Target, a rhodanese-like domain-containing protein from Elusimicrobia bacterium UBA7019: MVKEISAQDFVKLDKTKITIIDMREETEYSDSHFEGSINIPVSKFWAGIDSIPKGKAVYVFCNSGYFSEEMVILLEERGYDATNVLGGYKEIKNFMI

Starting antibody Fv: VH: EVQLVESGGGLVKPGGSLKLSCAASGFSVGTWWMSWVRQSPEKRLEWVAEVKLGSGKTYYPDTLTGRFTISRDNAKNTLYLEMTSLRSEDTAMYYCASRLLGEEYWGQGTLVTVSA VL: DIVMTQSPSSLAVSVGEKVTMSCRSSQSVLFEDDDKNFLAWFQQKPGQSPKMLIYWGSSRFSGVPDRFTGSGSGTDFTLTISSVQAEDLAVYYCKQTYKGQTFGGGTKLEIK

The two are predicted to dock like this:
Amino acid sequence: MVKEISAQDFVKLDKTKITIIDMREETEYSDSHFEGSINIPVSKFWAGIDSIPKGKAVYVFCNSGYFSEEMVILLEERGYDATNVLGGYKEIKNFMI
Amino acid sequence: EVQLVESGGGLVKPGGSLKLSCAASGFSVGTWWMSWVRQSPEKRLEWVAEVKLGSGKTYYPDTLTGRFTISRDNAKNTLYLEMTSLRSEDTAMYYCASRLLGEEYWGQGTLVTVSA
Amino acid sequence: DIVMTQSPSSLAVSVGEKVTMSCRSSQSVLFEDDDKNFLAWFQQKPGQSPKMLIYWGSSRFSGVPDRFTGSGSGTDFTLTISSVQAEDLAVYYCKQTYKGQTFGGGTKLEIK
């Protein structure tokens, strides 16, 4: 159903070939974030969705993976190739170098 | 362009059974949260069944006795509510609803009347 | 079960007046991981199905006029209509989706 990737496998991807969406609120993103990610807070989603580049696979996460799962559903309905990062930023930060 | 159209309501005697349908368009019933909600003649709203997005796991309020079953047919893009052992207190307008990212869409409802 | 209590049960106002109505939950409906309240407001005009106005406590559903404002957090929520219009005659319901779904009893708004 919803495409998923582990945080461990996600951090190994070639960042130049993908789009990375961080749905956390701006203060959380500014405090720390995965390098190369674009911040589109869930609270400002409609304003930000048009800025998502076409033509690259999209990887999405929030803090826990709850809202990013739903975002992947919506993105795929709009024609994006989208994948949810399991465990969200809470897991991703454990694998950041 | 999300649309939900309920059907299958009608008059039924106590102890009877009825199966409601909800035809969906503009999204896939297999991928969104789907629910049945009823409204009594006294205008009280009560959730009666829900299907989780993706997994398809079903949920019901503790107060129901297992007389209602929610299901879906992804090929027909249709949600169902099967009701058995109907009672007069089940008389209500039955609405189909869908939800994604907090936003919710409702149909127009189908009336179920349980009367001797 | 989370019990939702709405007040007042009804009120009547003139066009142009400000209206506030309350919804209280018996338990917090705040999803702390993402700081979102699983609280929605619905409008049901006479003869119509309920329609969503507000989700996550304060986000307006598409097409909802900005005179409708949701506020509050945790257990105490308010719907405000800043300048009531004649077409706002309806019953207003709150709903939580934190544990199952439960609705408030509604607030009936009448126009004088």

Binder residues are marked HC (heavy chain) or LC (light chain) and numbered sequentially along each chain; unmarked residues belong to the target. The heavy chain initially meets a helical surface spanning Phe67 to Glu77, while the light chain covers Tyr66, Phe67, Lys90 and loop residues including Val42 and Ser64. All structures and binding changes are computed, not measured in the laboratory. The reference is the best design so far, beginning with the starting Fv.

## Design 1

HC Leu101 to Phe changes a CDR-H3 residue resting on Phe67, Glu70 and Met71. Assuming the binder acquires this substitution, the complex is predicted to be more stable. The ring keeps those neighbors and also reaches Met23, Val42 and Phe45, probably filling this hydrophobic pocket more completely. This design becomes the reference.

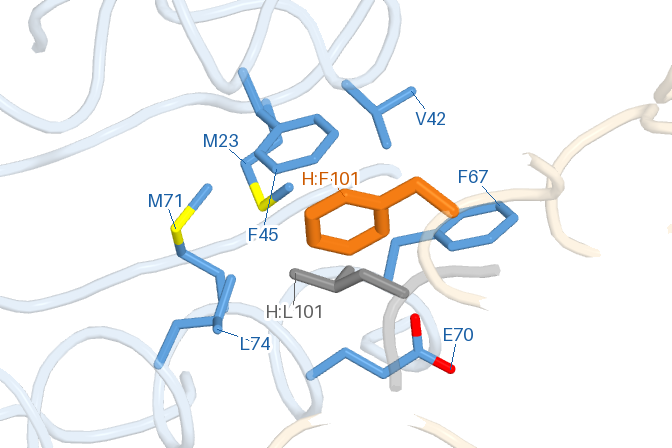
HC Leu101 to Phe beside Met23, Val42, Phe45 and Phe67, with the old side chain gray, the new one orange and target residues blue. These views use one predicted model apiece and draw its polar contacts as dashes; only those that persist from model to model count as bonds in the text.

## Design 2

HC Trp33 to Arg (CDR-H1) replaces a hydrogen-bond donor to Glu70, and HC Leu53 to Asn (CDR-H2) changes a residue lying against Glu70 and Ile73. With both in place, predicted binding improves. The arginine forms a salt bridge with Glu70 and a hydrogen bond to Tyr66, while the asparagine hydrogen-bonds to Glu70. Polar partners likely suit this carboxylate, though neither substitution is tested alone. Both carry forward.

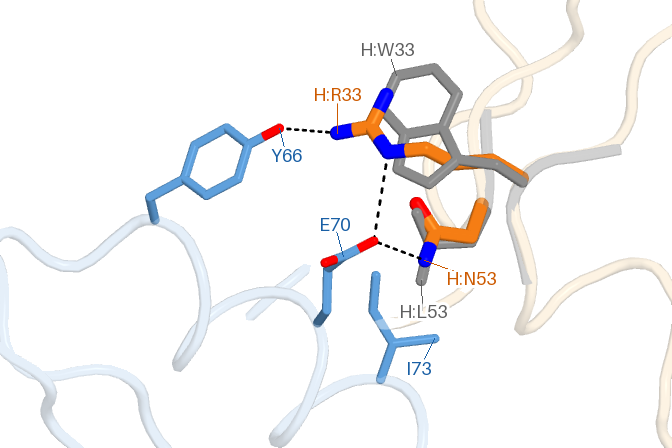
HC Trp33 to Arg and HC Leu53 to Asn with Tyr66, Glu70 and Ile73.

## Design 3

In CDR-L1, LC Asp33 to Ala removes a side chain that touches Ser64 and pairs with Lys90; LC Phe38 to Tyr alters a ring against Tyr66 and Phe67. The pair is predicted to be strongly destabilizing and is dropped. The alanine holds Lys90 only through its backbone, the tyrosine loses Phe67, and LC Phe31 leaves Tyr66. The added hydroxyl may disturb this aromatic cluster, but the two effects are not separated.

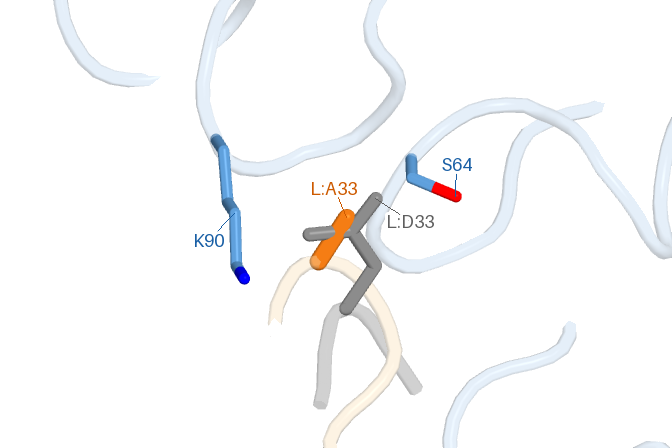
LC Asp33 to Ala with Ser64 and Lys90.

## Design 4

HC Thr31 to Ser trims a contact with Ile73 and Glu77, and LC Asp34 to Glu lengthens a residue touching Asn63, Ser64 and Phe67. Introduced into the reference, they produce essentially no predicted change and are not kept. The serine trades packing for a hydrogen bond to Glu77, while the glutamate extends to Cys62 and Tyr66. Gains and losses may cancel.

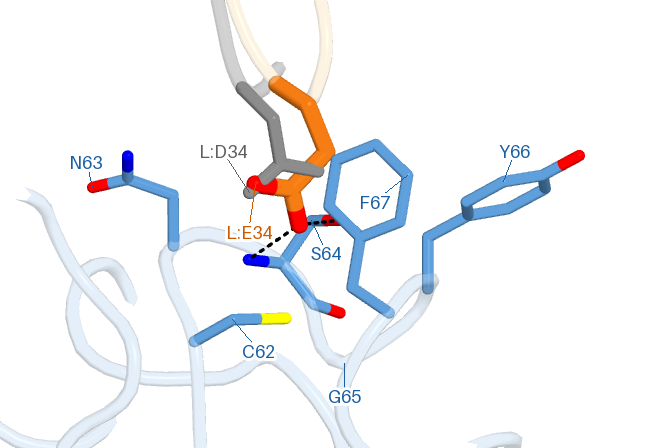
LC Asp34 to Glu beside the segment from Cys62 to Phe67.

## Design 5

HC Phe101 to Arg replaces the ring in the hydrophobic pocket, and LC Phe38 to Met replaces the ring against Tyr66 and Phe67. The resulting complex is expected to be about as stable as before, so the reference stands. The arginine lies along Val42 and Phe45 and hydrogen-bonds to the Val42 backbone. However, the methionine only grazes Tyr66 and HC Arg33 loses its salt bridge, leaving this tolerance poorly explained.

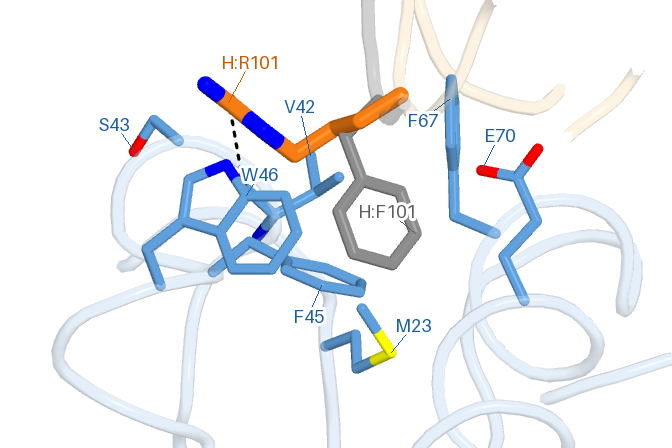
HC Phe101 to Arg with Met23, Val42, Phe45 and Phe67.

## Design 6

HC Glu103 to Pro removes a CDR-H3 hydrogen bond to Trp46, and LC Asp33 to Gly removes the salt bridge to Lys90. With these in place, the modelled binder binds about equally well; neither is retained. The proline makes no stable target contact and the glycine only skims the surface, suggesting that the original polar contacts contribute little.

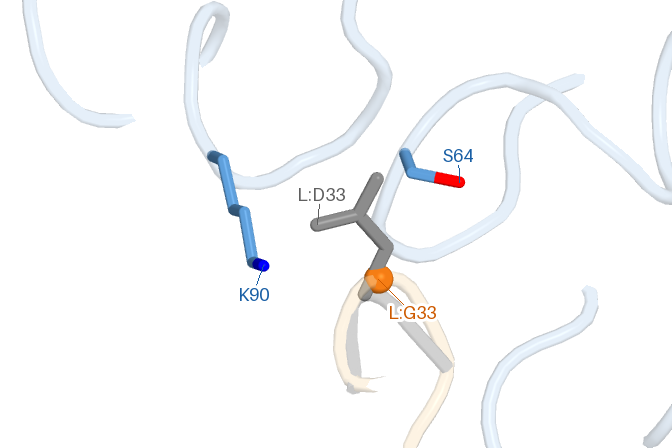
LC Asp33 to Gly with Ser64 and Lys90.

## Design 7

LC Trp56 to Lys changes a CDR-L2 residue covering Val42, Ser43 and Phe67. The substitution is predicted to destabilize binding and is discarded. Lysine retains only Phe67, probably because a narrow, charged chain cannot cover this largely nonpolar patch as the broad indole does.

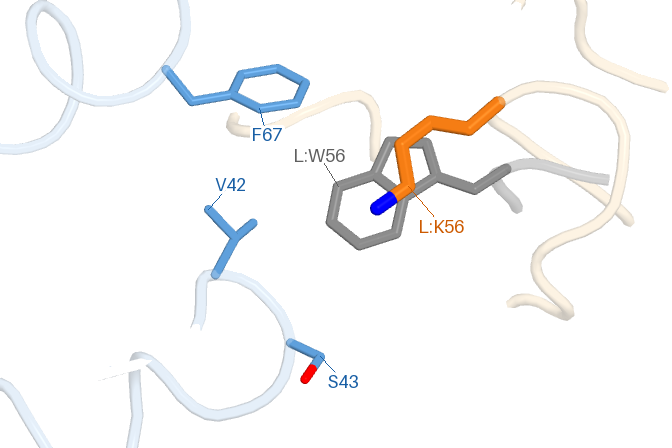
LC Trp56 to Lys with Val42, Ser43 and Phe67.

## Design 8

HC Trp32 to Arg replaces a ring against Trp46, and HC Phe101 to Tyr adds a hydroxyl to the pocket residue. Together they leave predicted binding about level, and the reference is unchanged. The arginine scarcely reaches Trp46, but the tyrosine preserves most pocket packing and hydrogen-bonds to the backbone of Phe67 and Met71, which may satisfy its hydroxyl.

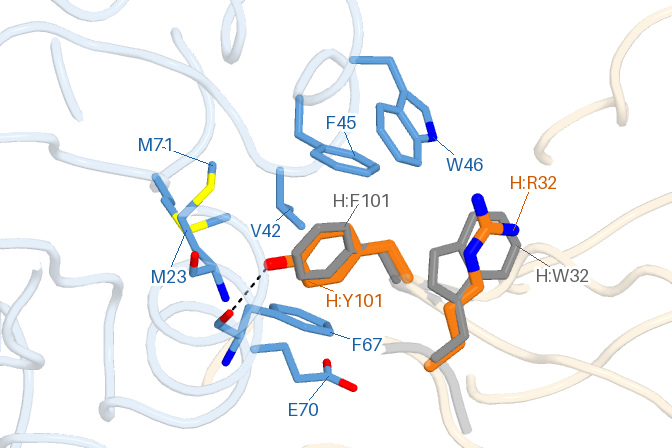
HC Trp32 to Arg and HC Phe101 to Tyr with Phe45, Trp46, Phe67 and Met71.

## Design 9

HC Gly54 to Leu adds bulk where CDR-H2 just brushes Ile73, alongside HC Phe101 to Tyr in the pocket. With both, the complex is predicted to be far less stable, and the pair is dropped. No reliable binding arrangement emerges, so contacts offer no explanation. Because design 8 tolerates the tyrosine, the leucine is the likelier cause, perhaps through crowding or altered loop shape.

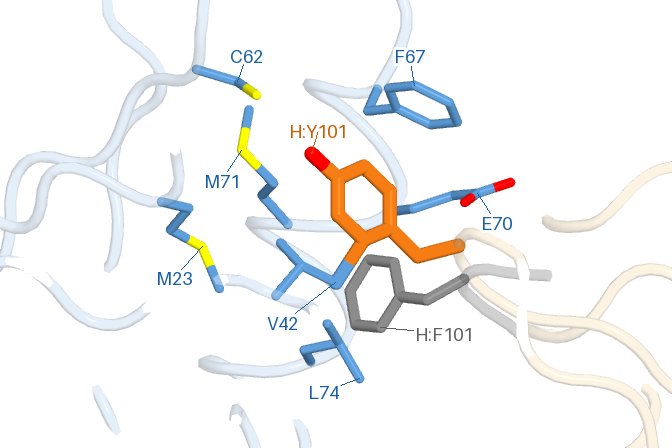
HC Phe101 to Tyr with Met23, Val42, Phe67 and Met71.

## Design 10

LC Asp33 to Gly, now alone, removes the side chain touching Ser64 and Lys90. The binder is expected to bind about as well as the reference, which stays. The backbones of LC Gly33 and LC Glu32 now hydrogen-bond to Lys90. The salt bridge appears dispensable, pointing tentatively to LC Tyr38 as the problem in design 3.

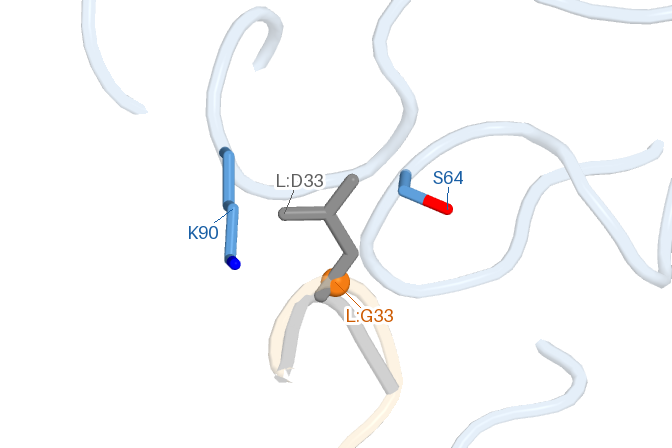
LC Asp33 to Gly near Ser64 and Lys90.

## Design 11

HC Trp32 to Ile removes the ring against Trp46, and HC Asn53 to Trp enlarges a residue contacting Glu70 and Ile73. The computed effect is destabilizing, and neither is kept. The isoleucine loses Trp46. The new tryptophan packs along the helix and still hydrogen-bonds to Glu70, but salt bridges from HC Arg33 to Glu70 and HC Lys52 to Glu69 disappear. Its bulk may displace these charged neighbors.

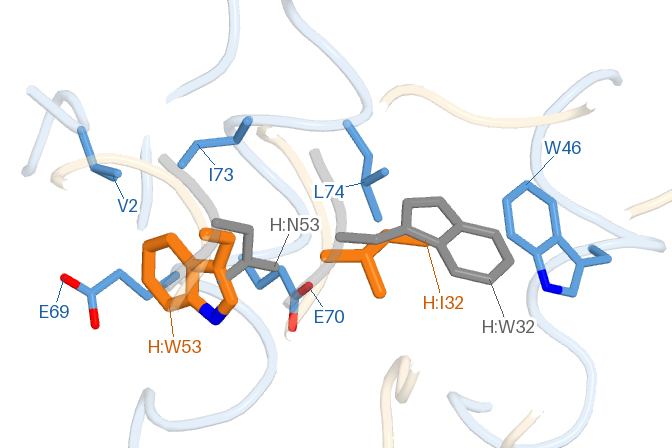
HC Trp32 to Ile and HC Asn53 to Trp with Trp46, Glu69, Glu70 and Ile73.

## Design 12

HC Glu103 to Leu gives up the hydrogen bond to Trp46, and LC Asp34 to Glu extends the residue touching Asn63, Ser64 and Phe67. Introduced into the reference, they produce a predicted gain in binding, and both carry forward. The leucine packs against Val42 and Phe45, while the glutamate hydrogen-bonds to the backbone of Asn63, Ser64 and Tyr66. Since the glutamate brings no net gain in design 4, the new hydrophobic packing may matter more, although this is not isolated.

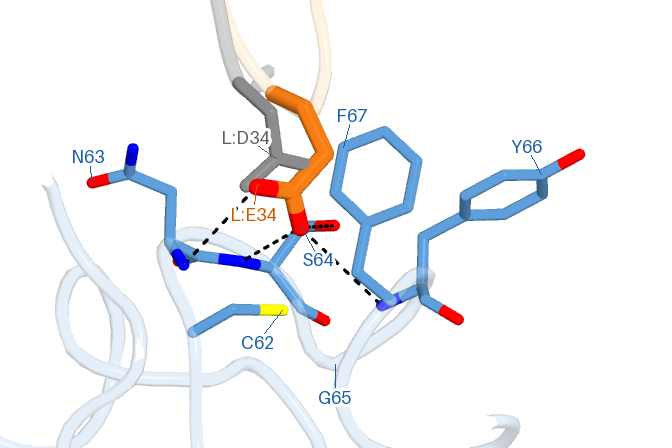
LC Asp34 to Glu with Cys62, Asn63, Ser64, Tyr66 and Phe67.

## Design 13

HC Leu103 to Ile reshapes the side chain against Val42 and Phe45. With this substitution, the complex is predicted to be less stable, so leucine stays. Isoleucine loses Val42 and only grazes Phe45, and HC Tyr105 loses its hydrogen bond to Trp46. Branching nearer the backbone probably fits poorly, so hydrophobicity alone seems insufficient.

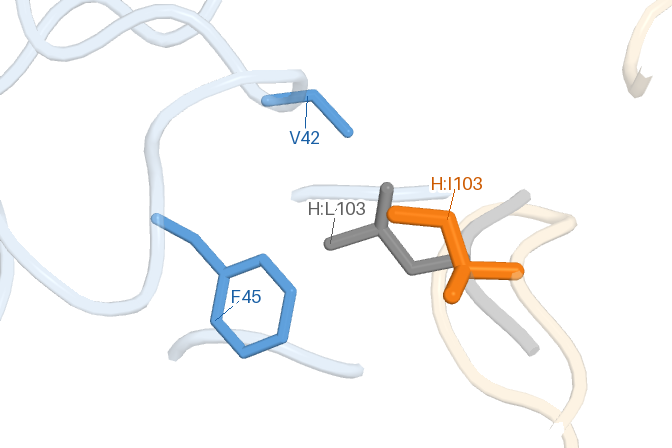
HC Leu103 to Ile with Val42 and Phe45.

## Design 14

HC Phe101 to Thr shrinks the pocket residue, and LC Asp33 to Glu lengthens one whose backbone binds Lys90. With both in place, predicted binding is far weaker, and they are discarded. The glutamate keeps its backbone bond, but the threonine touches only Ser43, and heavy-chain contacts with Trp46, Ile73 and Glu77 are lost. Threonine is probably too short to anchor CDR-H3, unlike the larger residues tried here.

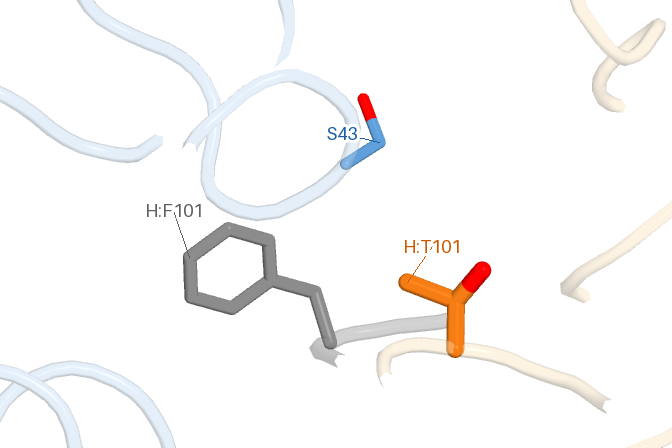
HC Phe101 to Thr near Ser43, with the previous binder superimposed on the new pose.

## Design 15

LC Phe31 to Tyr adds a hydroxyl to a CDR-L1 ring against Tyr66. The substitution is predicted to be about neutral and is not adopted. The ring keeps the same partner, and the hydroxyl apparently adds no useful interaction.

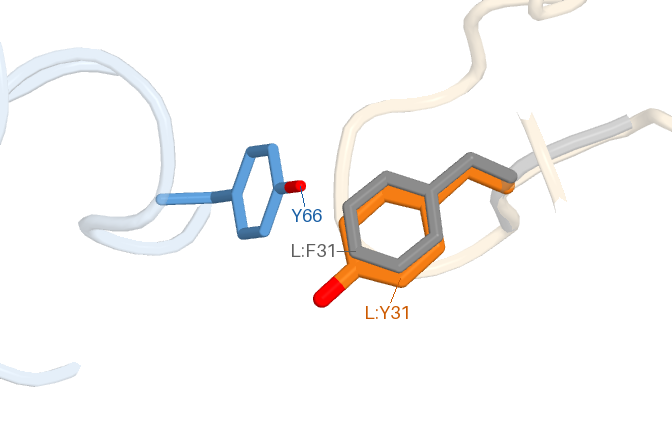
LC Phe31 to Tyr with Tyr66.

## Design 16

HC Trp32 to Tyr reduces the ring against Trp46, and HC Leu103 to Met changes the contact with Val42 and Phe45. Together they produce a predicted loss in binding, leaving the reference in place. The tyrosine only brushes Phe45 and Trp46, the methionine loses Val42, and HC Val2 and HC Tyr105 release Trp46. Looser coverage of this hydrophobic patch is the likely reason.

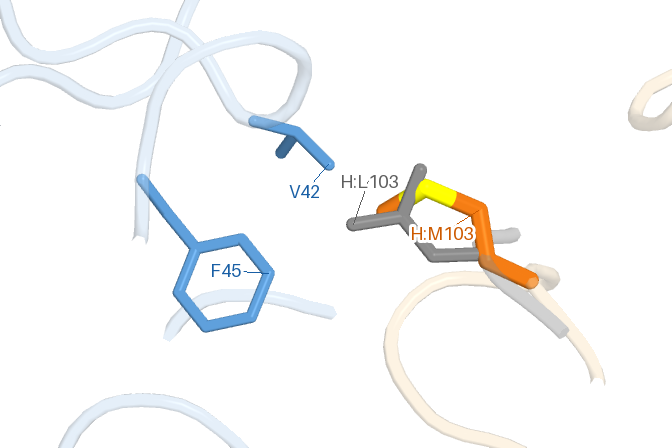
HC Leu103 to Met with Val42 and Phe45.

## Design 17

HC Gly54 to Val adds a side chain near Ile73, and LC Phe38 to Gln replaces the ring against Tyr66 and Phe67. The resulting complex is expected to be less stable, and neither is retained. The valine packs on Ile73, but HC Asn53 loses packing against Glu70 and the glutamine makes only a marginal contact with Phe67. Crowding in CDR-H2 or lost aromatic packing could be responsible.

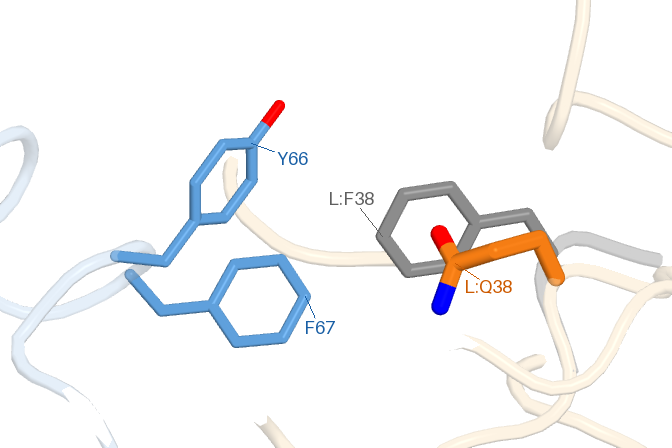
LC Phe38 to Gln with Tyr66 and Phe67.

## Final design and target preferences

Design 12 is the best overall, with a confidently modelled interface and much better predicted binding than the start. It carries HC Trp33 to Arg, HC Leu53 to Asn, HC Leu101 to Phe, HC Glu103 to Leu and LC Asp34 to Glu.

Final sequence: VH: EVQLVESGGGLVKPGGSLKLSCAASGFSVGTWRMSWVRQSPEKRLEWVAEVKNGSGKTYYPDTLTGRFTISRDNAKNTLYLEMTSLRSEDTAMYYCASRLFGLEYWGQGTLVTVSA VL: DIVMTQSPSSLAVSVGEKVTMSCRSSQSVLFEDEDKNFLAWFQQKPGQSPKMLIYWGSSRFSGVPDRFTGSGSGTDFTLTISSVQAEDLAVYYCKQTYKGQTFGGGTKLEIK

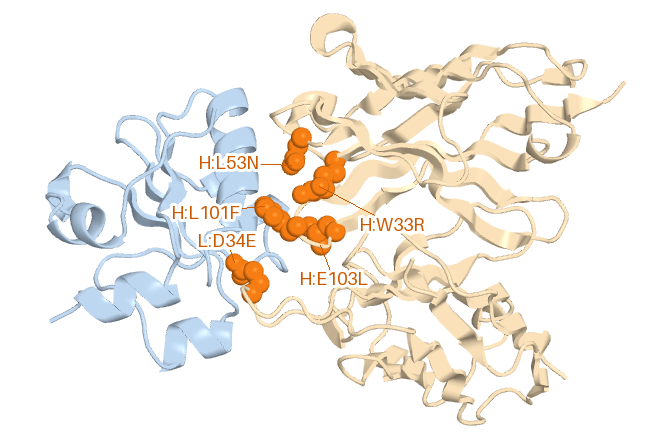
The final complex, with the target pale blue, the binder pale orange and side chains that differ from the start as orange spheres.

The predictions favor a hydrophobic center with polar partners around it. HC 101 suits a large residue, with phenylalanine reaching Met23, Val42, Phe45, Phe67 and Met71; tyrosine and arginine are tolerated in the combinations tried. Leucine at HC 103 and tryptophan at LC 56 cover Val42 and its aromatic neighbors. Glu70 suits the cation and hydrogen-bond donor supplied by HC Arg33 and HC Asn53, while LC Glu34 engages the backbone around Ser64. LC 33 needs no acidic side chain, and LC 31 accepts phenylalanine or tyrosine.

The predictions disfavor isoleucine at HC 103 and lysine at LC 56. Paired substitutions also argue, less directly, against a short residue at HC 101, tryptophan at HC 53, bulk in place of HC Gly54, isoleucine or tyrosine at HC 32, methionine at HC 103, and tyrosine or glutamine at LC 38.